Engineer: Which surface of the target, a NIPSNAP family protein from a Eubacteriaceae bacterium, does this antibody Fv cover?

Target: MVYEMRIYHIAAGKRKELENRFQNVTFSLLEKHGIEVCDYWLDEEGKTLCYICRFGDSAMRNGQWEAFKTDPEWKAAKAKSEEKGALVDKIESYVVMRPDYIRPLWKE

Starting design: VH: QVQLQQPGAELVMPGASVKLSCKASGYTFTKHNMHWVKQRPGEGLEWIGEIIPFIDLTNDNQKFKGKATLTVDKSSSTAYMQLSSLTSEDSAVYYCARDVYSAARSRAMDYWGQGTSVTVSS VL: DIQMTQSPSSLSASLGGKVTITCKASQDIFNTLAWYQHKPGKGPRLLIHYASNLAPGIPSRFSGSGSGRDYSFSISNLEPVDIATYYCLQRTGTYTFGAGTKLELK

Co-folded model of the target and the binder:
Amino acid sequence: MVYEMRIYHIAAGKRKELENRFQNVTFSLLEKHGIEVCDYWLDEEGKTLCYICRFGDSAMRNGQWEAFKTDPEWKAAKAKSEEKGALVDKIESYVVMRPDYIRPLWKE
Amino acid sequence: QVQLQQPGAELVMPGASVKLSCKASGYTFTKHNMHWVKQRPGEGLEWIGEIIPFIDLTNDNQKFKGKATLTVDKSSSTAYMQLSSLTSEDSAVYYCARDVYSAARSRAMDYWGQGTSVTVSS
Amino acid sequence: DIQMTQSPSSLSASLGGKVTITCKASQDIFNTLAWYQHKPGKGPRLLIHYASNLAPGIPSRFSGSGSGRDYSFSISNLEPVDIATYYCLQRTGTYTFGAGTKLELK
Repeated sequence: MVYEMRIYHIAAGKRKELENRFQNVTFSLLEKHGIEVCDYWLDEEGKTLCYICRFGDSAMRNGQWEAFKTDPEWKAAKAKSEEKGALVDKIESYVVMRPDYIRPLWKE
Repeated sequence: QVQLQQPGAELVMPGASVKLSCKASGYTFTKHNMHWVKQRPGEGLEWIGEIIPFIDLTNDNQKFKGKATLTVDKSSSTAYMQLSSLTSEDSAVYYCARDVYSAARSRAMDYWGQGTSVTVSS
Repeated sequence: DIQMTQSPSSLSASLGGKVTITCKASQDIFNTLAWYQHKPGKGPRLLIHYASNLAPGIPSRFSGSGSGRDYSFSISNLEPVDIATYYCLQRTGTYTFGAGTKLELK
């Protein structure tokens, strides 16, 4: 099991547009390509969005992201939603692991 | 309360076109995709396509390319489907259905219109 | 391009009994499968989403399971109101309904 933490730095004034794209497009396309979102957060000021996703292994991660990035539906939605400028200034990505001494502090 | 209002019936001539409406209320129209589904008499459900209202972009079943055209009017919260070059094969009930983000992350069509019965007379 | 094979095409069962309906996808659909109930003259009703999650307000006598390509839907303690046609729907890319299963009571 491979985990990835993604951190989106939202472009000024673009919070609603990014949230709408996630809600109406991005989550569905992540599911289409088998990319499982573990959890998803927005900071209180609406400047940063982050989520954790997981994959069976690194080869699956590489293939599933490539399929997502080259998906014509994603390309069309990204291009259309960003006609007036990018929604995100920067995306950080970290492949992460849960140390074996750590248990989730929350219940499902 | 979420409602999708469709006309009950349309009687149309072969070779003509018809534009079916689906008026949405009780939610923010641009936050949900809209689907169209066909059911011929005695047959099952068939997905026609979906439209993403906030960017006016469609995802269509290839079987309906050239037959069905999906549009929206955001100002009136109304989705439309135009059916062209009508034949007897187009006689069916046509549903609109809202797609919603679910708490379990999987999208589903949770609210449906009552359907419009299209009859193509000869 | 994804085909959904729904079985059986029809069922007869007794009140209080249990029925099981299956859908098989032509490829992995990553649990993006829903189950719908459809009665004549009404729009379909969502019962199950994401293979196993009950929709709001749906009784626990409805259940769904499965993964990969193979999915099942069951109704326990059958009631007269359960007379309907049932459909699976996959949503990996385009959307494909199963052919439907008509449920009748003996």

Analyst: It covers a mostly helical surface, formed by target stretches K16 to G34 and E73 to S81. All structures and binding changes here are computed, with no measurement to confirm them. Numbering is sequential along each chain, and binder residues are marked VH or VL. Each trial mutates the template, meaning the best design so far.

Engineer: VH K31 grazes target N20, Q23 and N24, while VH A104 has no steady contact. Should I worry that VH K31D with A104W might wreck binding?

Analyst: No, predicted binding improves, and both mutations enter the template. The VH D31 backbone hydrogen-bonds to target N24. VH W104 lies against target F27, E31 and V37 and hydrogen-bonds to the V37 backbone. Its large ring plausibly covers surface that alanine cannot reach, though either mutation could supply the gain.

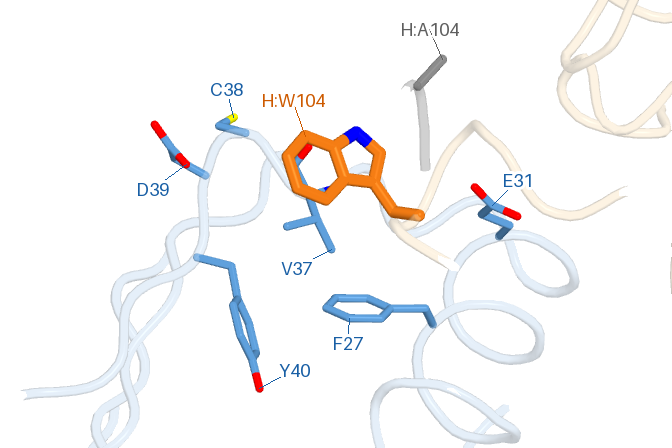
VH A104W near target F27, E31 and V37, with the old side chain overlaid in gray, the new one orange and target residues blue. The close-ups each come from a single predicted structure, whose polar contacts are dashed; the discussion ignores those that don't recur across predictions.

Engineer: VL T32 rests on target E31, and VL G93 brushes target K32 and E73. What consequence does VL T32I with G93N have?

Analyst: Predicted binding becomes far weaker, so the template stays. No reliable pose emerges to show which mutation is responsible.

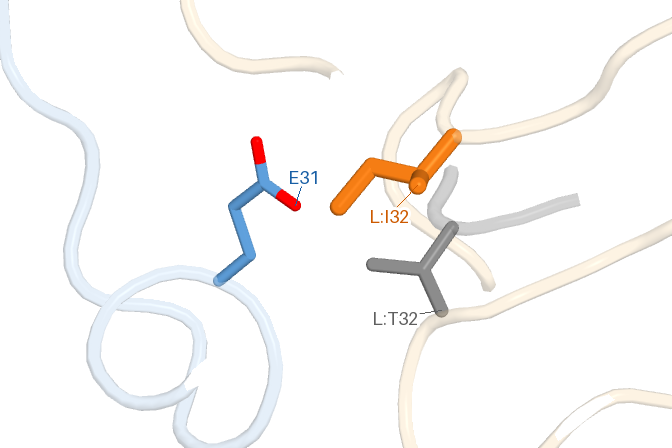
VL T32I beside target E31.

Engineer: If the binder carried only VL T32Y, changing that same contact with target E31, would binding get stronger?

Analyst: No, it is predicted to weaken, and threonine stays. The pose is uncertain, but an aromatic ring may be too bulky there.

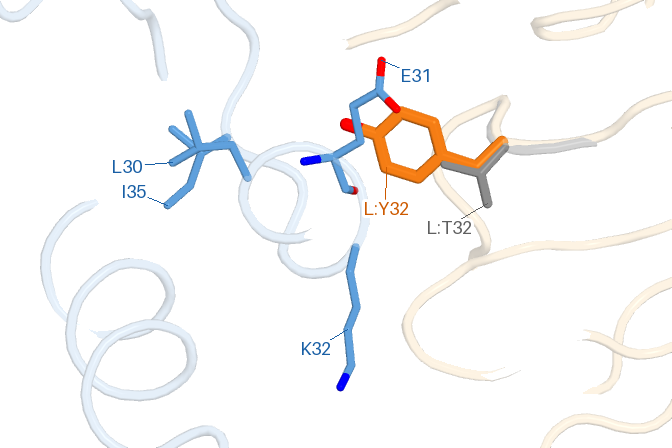
VL T32Y laid onto the template's pose, near target L30, E31, K32 and I35.

Engineer: VH F54 lies against target N20 and R21, while VL G93 skims target K32 and E73. After VH F54L with VL G93Q, how well does the Fv bind?

Analyst: Much less well, by prediction, so neither is kept. Without a dependable pose, I cannot separate losing the ring from replacing the glycine.

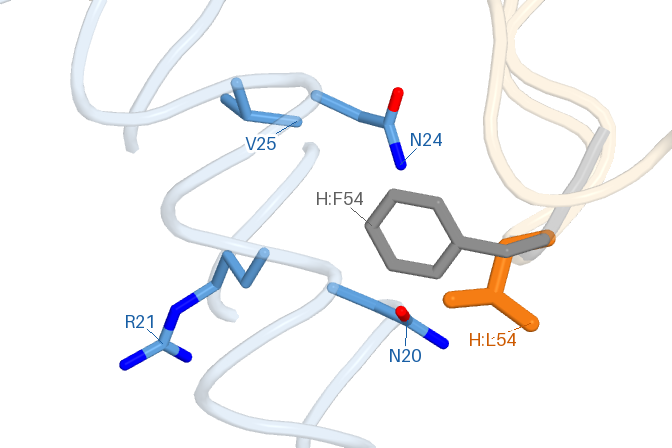
VH F54L laid onto the template's pose, near target N20, R21, N24 and V25.

Engineer: VH W104 covers target F27, E31 and V37. VH R107 touches target N24 and hydrogen-bonds to target S28 and the Q23 backbone. Should I worry about VH W104K with R107N?

Analyst: Yes, binding is predicted to worsen sharply, and the template stands. The variant has no convincing placement. Lysine lacks tryptophan's broad face and asparagine lacks arginine's reach, so either could be costly.

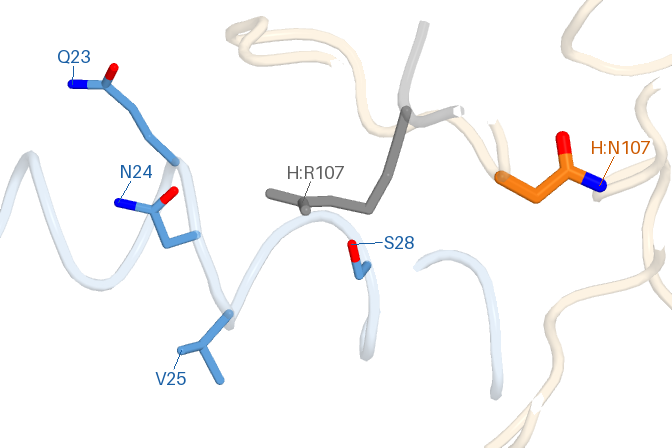
VH R107N laid onto the template's pose, near target Q23, N24 and S28.

Engineer: What does VH R107L with VL G93L do, given the arginine's bonds to target Q23 and S28 and the glycine's faint contacts?

Analyst: Modelled binding becomes much weaker, so both are dropped. The pose is unresolved. Leucine's side chain cannot make those hydrogen bonds, a plausible cost, but the VL mutation may contribute.

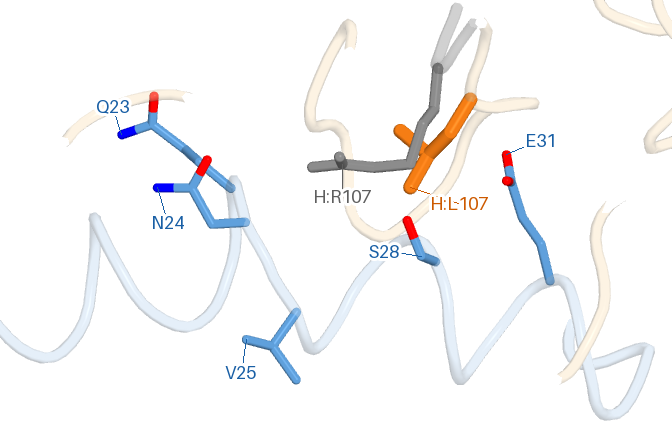
VH R107L laid onto the template's pose, near target Q23, N24 and S28.

Engineer: Would VH F54L alone, at the contact with target N20 and R21, strengthen binding?

Analyst: No, predicted binding falls steeply, and phenylalanine stays. No trustworthy pose results, but this isolates the mutation. A flat ring probably fits against those side chains better than branched leucine does.

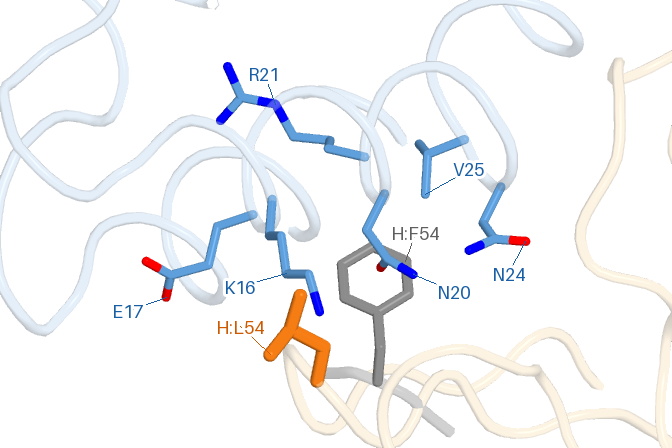
VH F54L among target N20, R21, N24 and V25.

Engineer: VH L57 sits on target A76 and A77. How well does the Fv bind after VH L57F?

Analyst: Less well in the prediction, so leucine remains. The ring keeps both contacts and adds target K80, and VH R105 gains a hydrogen bond to the target V37 backbone. However, VH D31 and N33 lose their hydrogen bonds to target N24, suggesting that extra bulk disturbs the fit elsewhere.

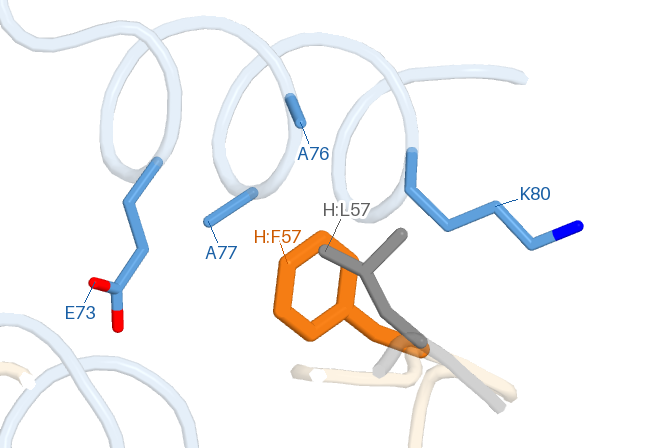
VH L57F beside target E73, A76, A77 and K80.

Engineer: VH I55 nestles against target A77, K80 and S81, beside VH L57 on the two alanines. Might VH I55K with L57F wreck binding?

Analyst: Yes, a large loss is predicted, and neither is kept. There is no reliable pose. Lysine might be repelled by target K80, adding to the cost of the phenylalanine.

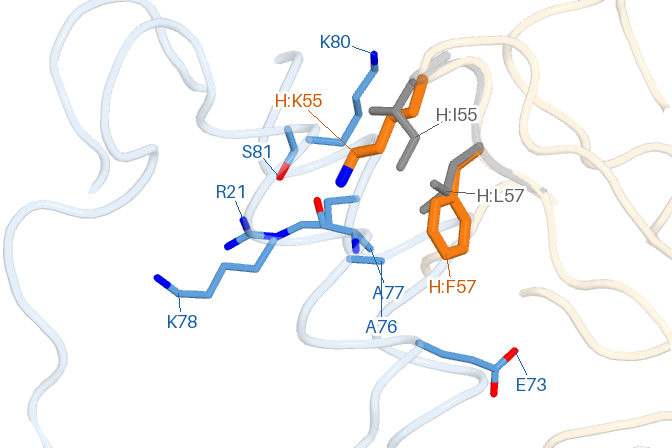
VH I55K and L57F laid onto the template's pose, near target A76, A77, K80 and S81.

Engineer: VH A103 grazes target F27. VH R105 forms a salt bridge with target E36 but sits near target R54. What follows from VH A103T with R105G?

Analyst: Predicted binding becomes stronger, and both join the template. VH T103 has no steady contact, but the VH G105 backbone and VH Y101 hydrogen-bond to target E31. VH W104 adds target L30 and I35, while VL T32 loosens from target E31. Relieving charge repulsion and letting the loop resettle may help, though neither mutation is isolated.

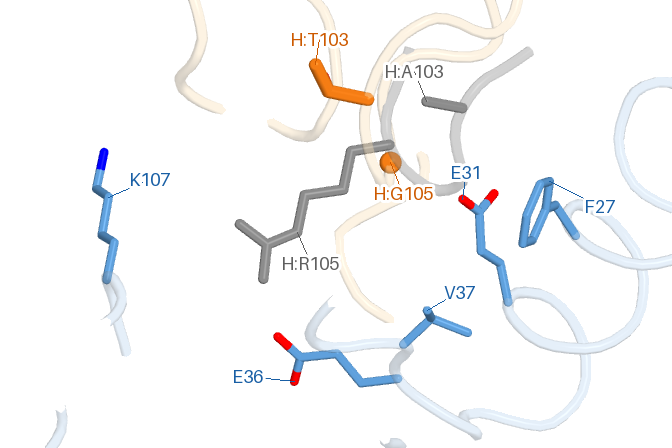
VH A103T and R105G near target F27, E31, E36 and V37.

Engineer: VH W104 now spans target F27, L30, E31 and I35 through V37, and VH L57 still meets target A76 and A77. Would VH L57F with W104R bind more strongly?

Analyst: No, it is predicted to bind far more weakly, so the template holds. Its placement is uncertain. Arginine probably suits that largely nonpolar patch poorly, although VH L57F is already unfavorable on the earlier template.

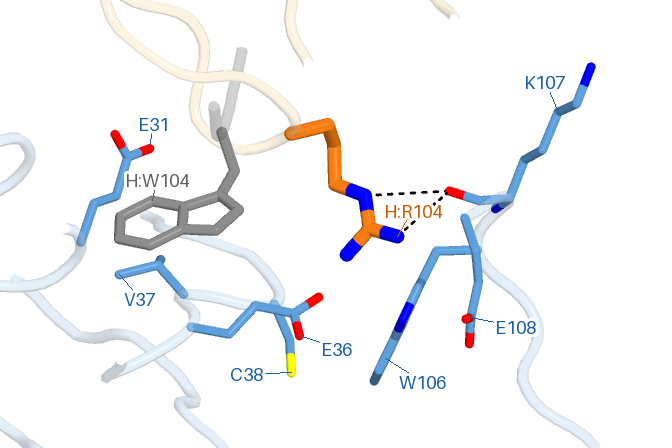
VH W104R near target E31, E36, V37 and C38.

Engineer: VH D31 has a salt bridge to target K16 and a backbone hydrogen bond to target N24. VL G93 still skims target K32 and E73. How is binding after VH D31Q with VL G93K?

Analyst: It is expected to be much poorer, and both are dropped. No clear pose emerges. Neutral glutamine cannot keep the salt bridge, but the lysine could also be responsible.

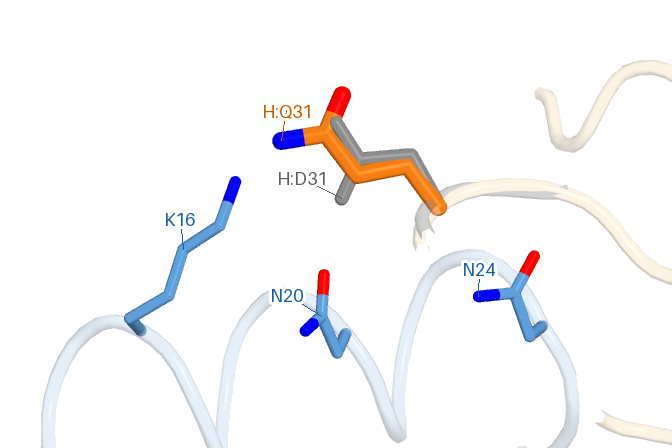
VH D31Q laid onto the template's pose, near target K16, N20 and N24.

Engineer: VH R107 holds target Q23, N24 and S28, while VL T32 now only brushes target E31. Should VH R107N with VL T32H worry me?

Analyst: Yes, predicted binding is far worse, so the template is unchanged. With no dependable pose, I can only suspect lost arginine hydrogen bonds or crowding by histidine.

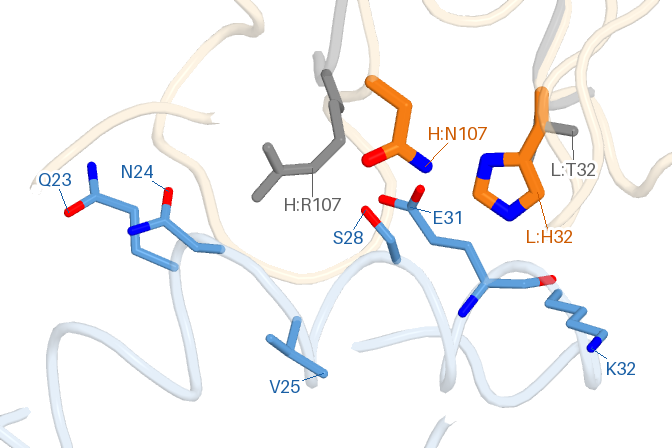
VH R107N and VL T32H laid onto the template's pose, near target Q23, N24, S28 and E31.

Engineer: VL T92 leans on target K32. What consequence does VL T92R have?

Analyst: Computed binding becomes stronger, and the mutation enters the template. Arginine keeps that contact and hydrogen-bonds to the target K32 backbone, so its reach seems to outweigh the like charges. Elsewhere, VH T30, L57 and Y101 gain contacts with target N20, K80 and Q23, respectively. VH F54 leaves target N24, and VH Y101 and G105 lose their bonds to target E31.

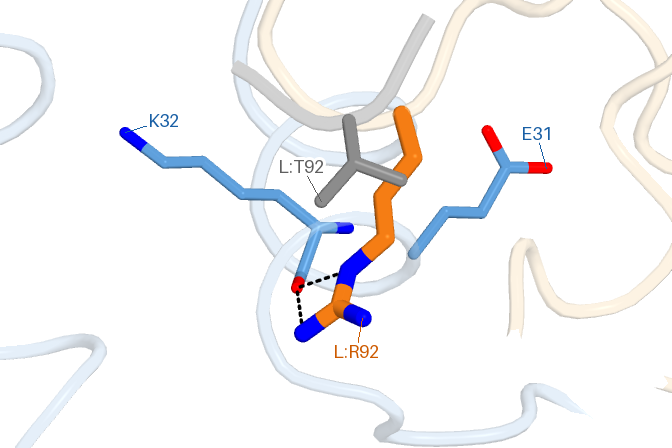
VL T92R beside target E31 and K32.

Engineer: VH D31 bonds with target K16, N20 and N24, and VH L57 rests on target A76, A77 and K80. Would VH D31H with L57Y strengthen binding?

Analyst: No, predicted binding weakens greatly, and neither is kept. The pose shifts, with VH H31 only grazing target N24 and VH Y57 lying on target P72, E73 and A76. VH T30 and N33 lose hydrogen bonds, and VH E50 approaches the likewise negative target E73. Both lost polar anchoring and added bulk may matter.

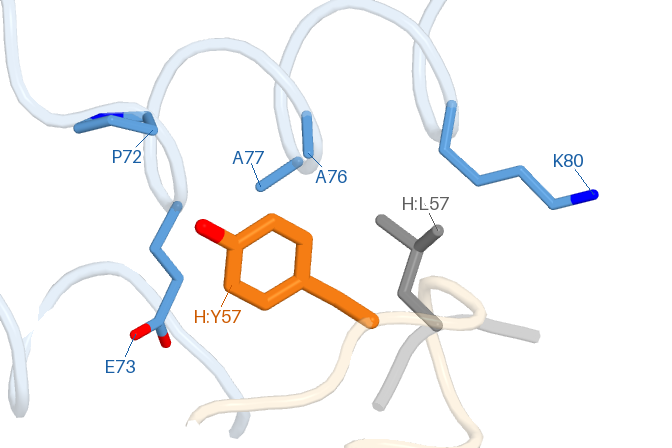
VH L57Y near target P72, E73, A76, A77 and K80.

Engineer: VH I55 fits against target A77, K80 and S81. After VH I55W, how well does the Fv bind?

Analyst: Less well, by prediction, so isoleucine stays. Tryptophan touches target E17 and S81 instead. Despite some new contacts elsewhere, VH D31 loses its bond to target N24, VH I52 leaves target V25 and VH F54 leaves target R21. The ring is probably too large for isoleucine's place.

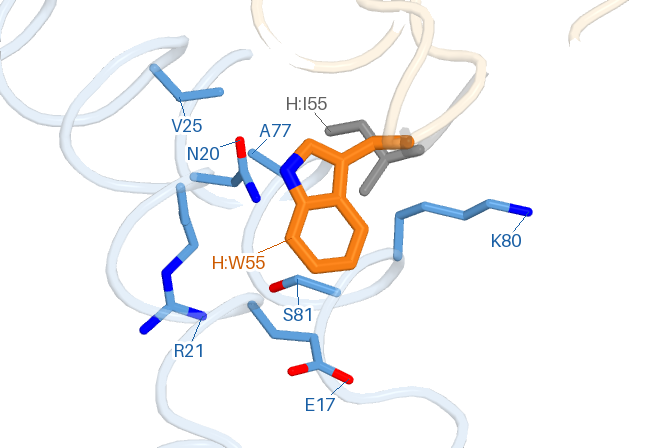
VH I55W near target E17, A77, K80 and S81.

Engineer: Which design ranks highest overall?

Analyst: The one carrying VH K31D, A103T, A104W and R105G with VL T92R. It is predicted to bind far better than the start, with moderate confidence in its interface.

Its sequence is: VH: QVQLQQPGAELVMPGASVKLSCKASGYTFTDHNMHWVKQRPGEGLEWIGEIIPFIDLTNDNQKFKGKATLTVDKSSSTAYMQLSSLTSEDSAVYYCARDVYSTWGSRAMDYWGQGTSVTVSS VL: DIQMTQSPSSLSASLGGKVTITCKASQDIFNTLAWYQHKPGKGPRLLIHYASNLAPGIPSRFSGSGSGRDYSFSISNLEPVDIATYYCLQRRGTYTFGAGTKLELK

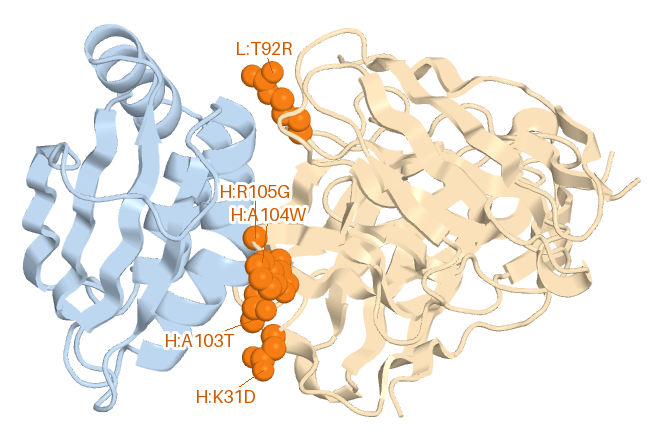
The whole final complex, with the target pale blue, the binder pale orange and side chains that differ from the start as orange spheres.

Engineer: What does this target want from a binder?

Analyst: The predictions favor polar partners along target K16 to S28: acidic VH D31, hydrogen-bonding VH N33 and long VH R107. They favor an aromatic ring at VH F54 against target N20 and R21, and medium aliphatic side chains at VH I55 and L57 against target A76 to S81. VL R91 pairs with target E31, and VL R92 reaches the target K32 backbone. VH W104 and G105 belong to favorable pairs, though neither is isolated or among the final model's main contacts.

The predictions argue against leucine at VH 54, aromatic rings at VH 55 or 57, and tyrosine at VL 32. Replacing VH D31, W104 or R107, or VL G93, also fares badly, but only paired mutations support that caution.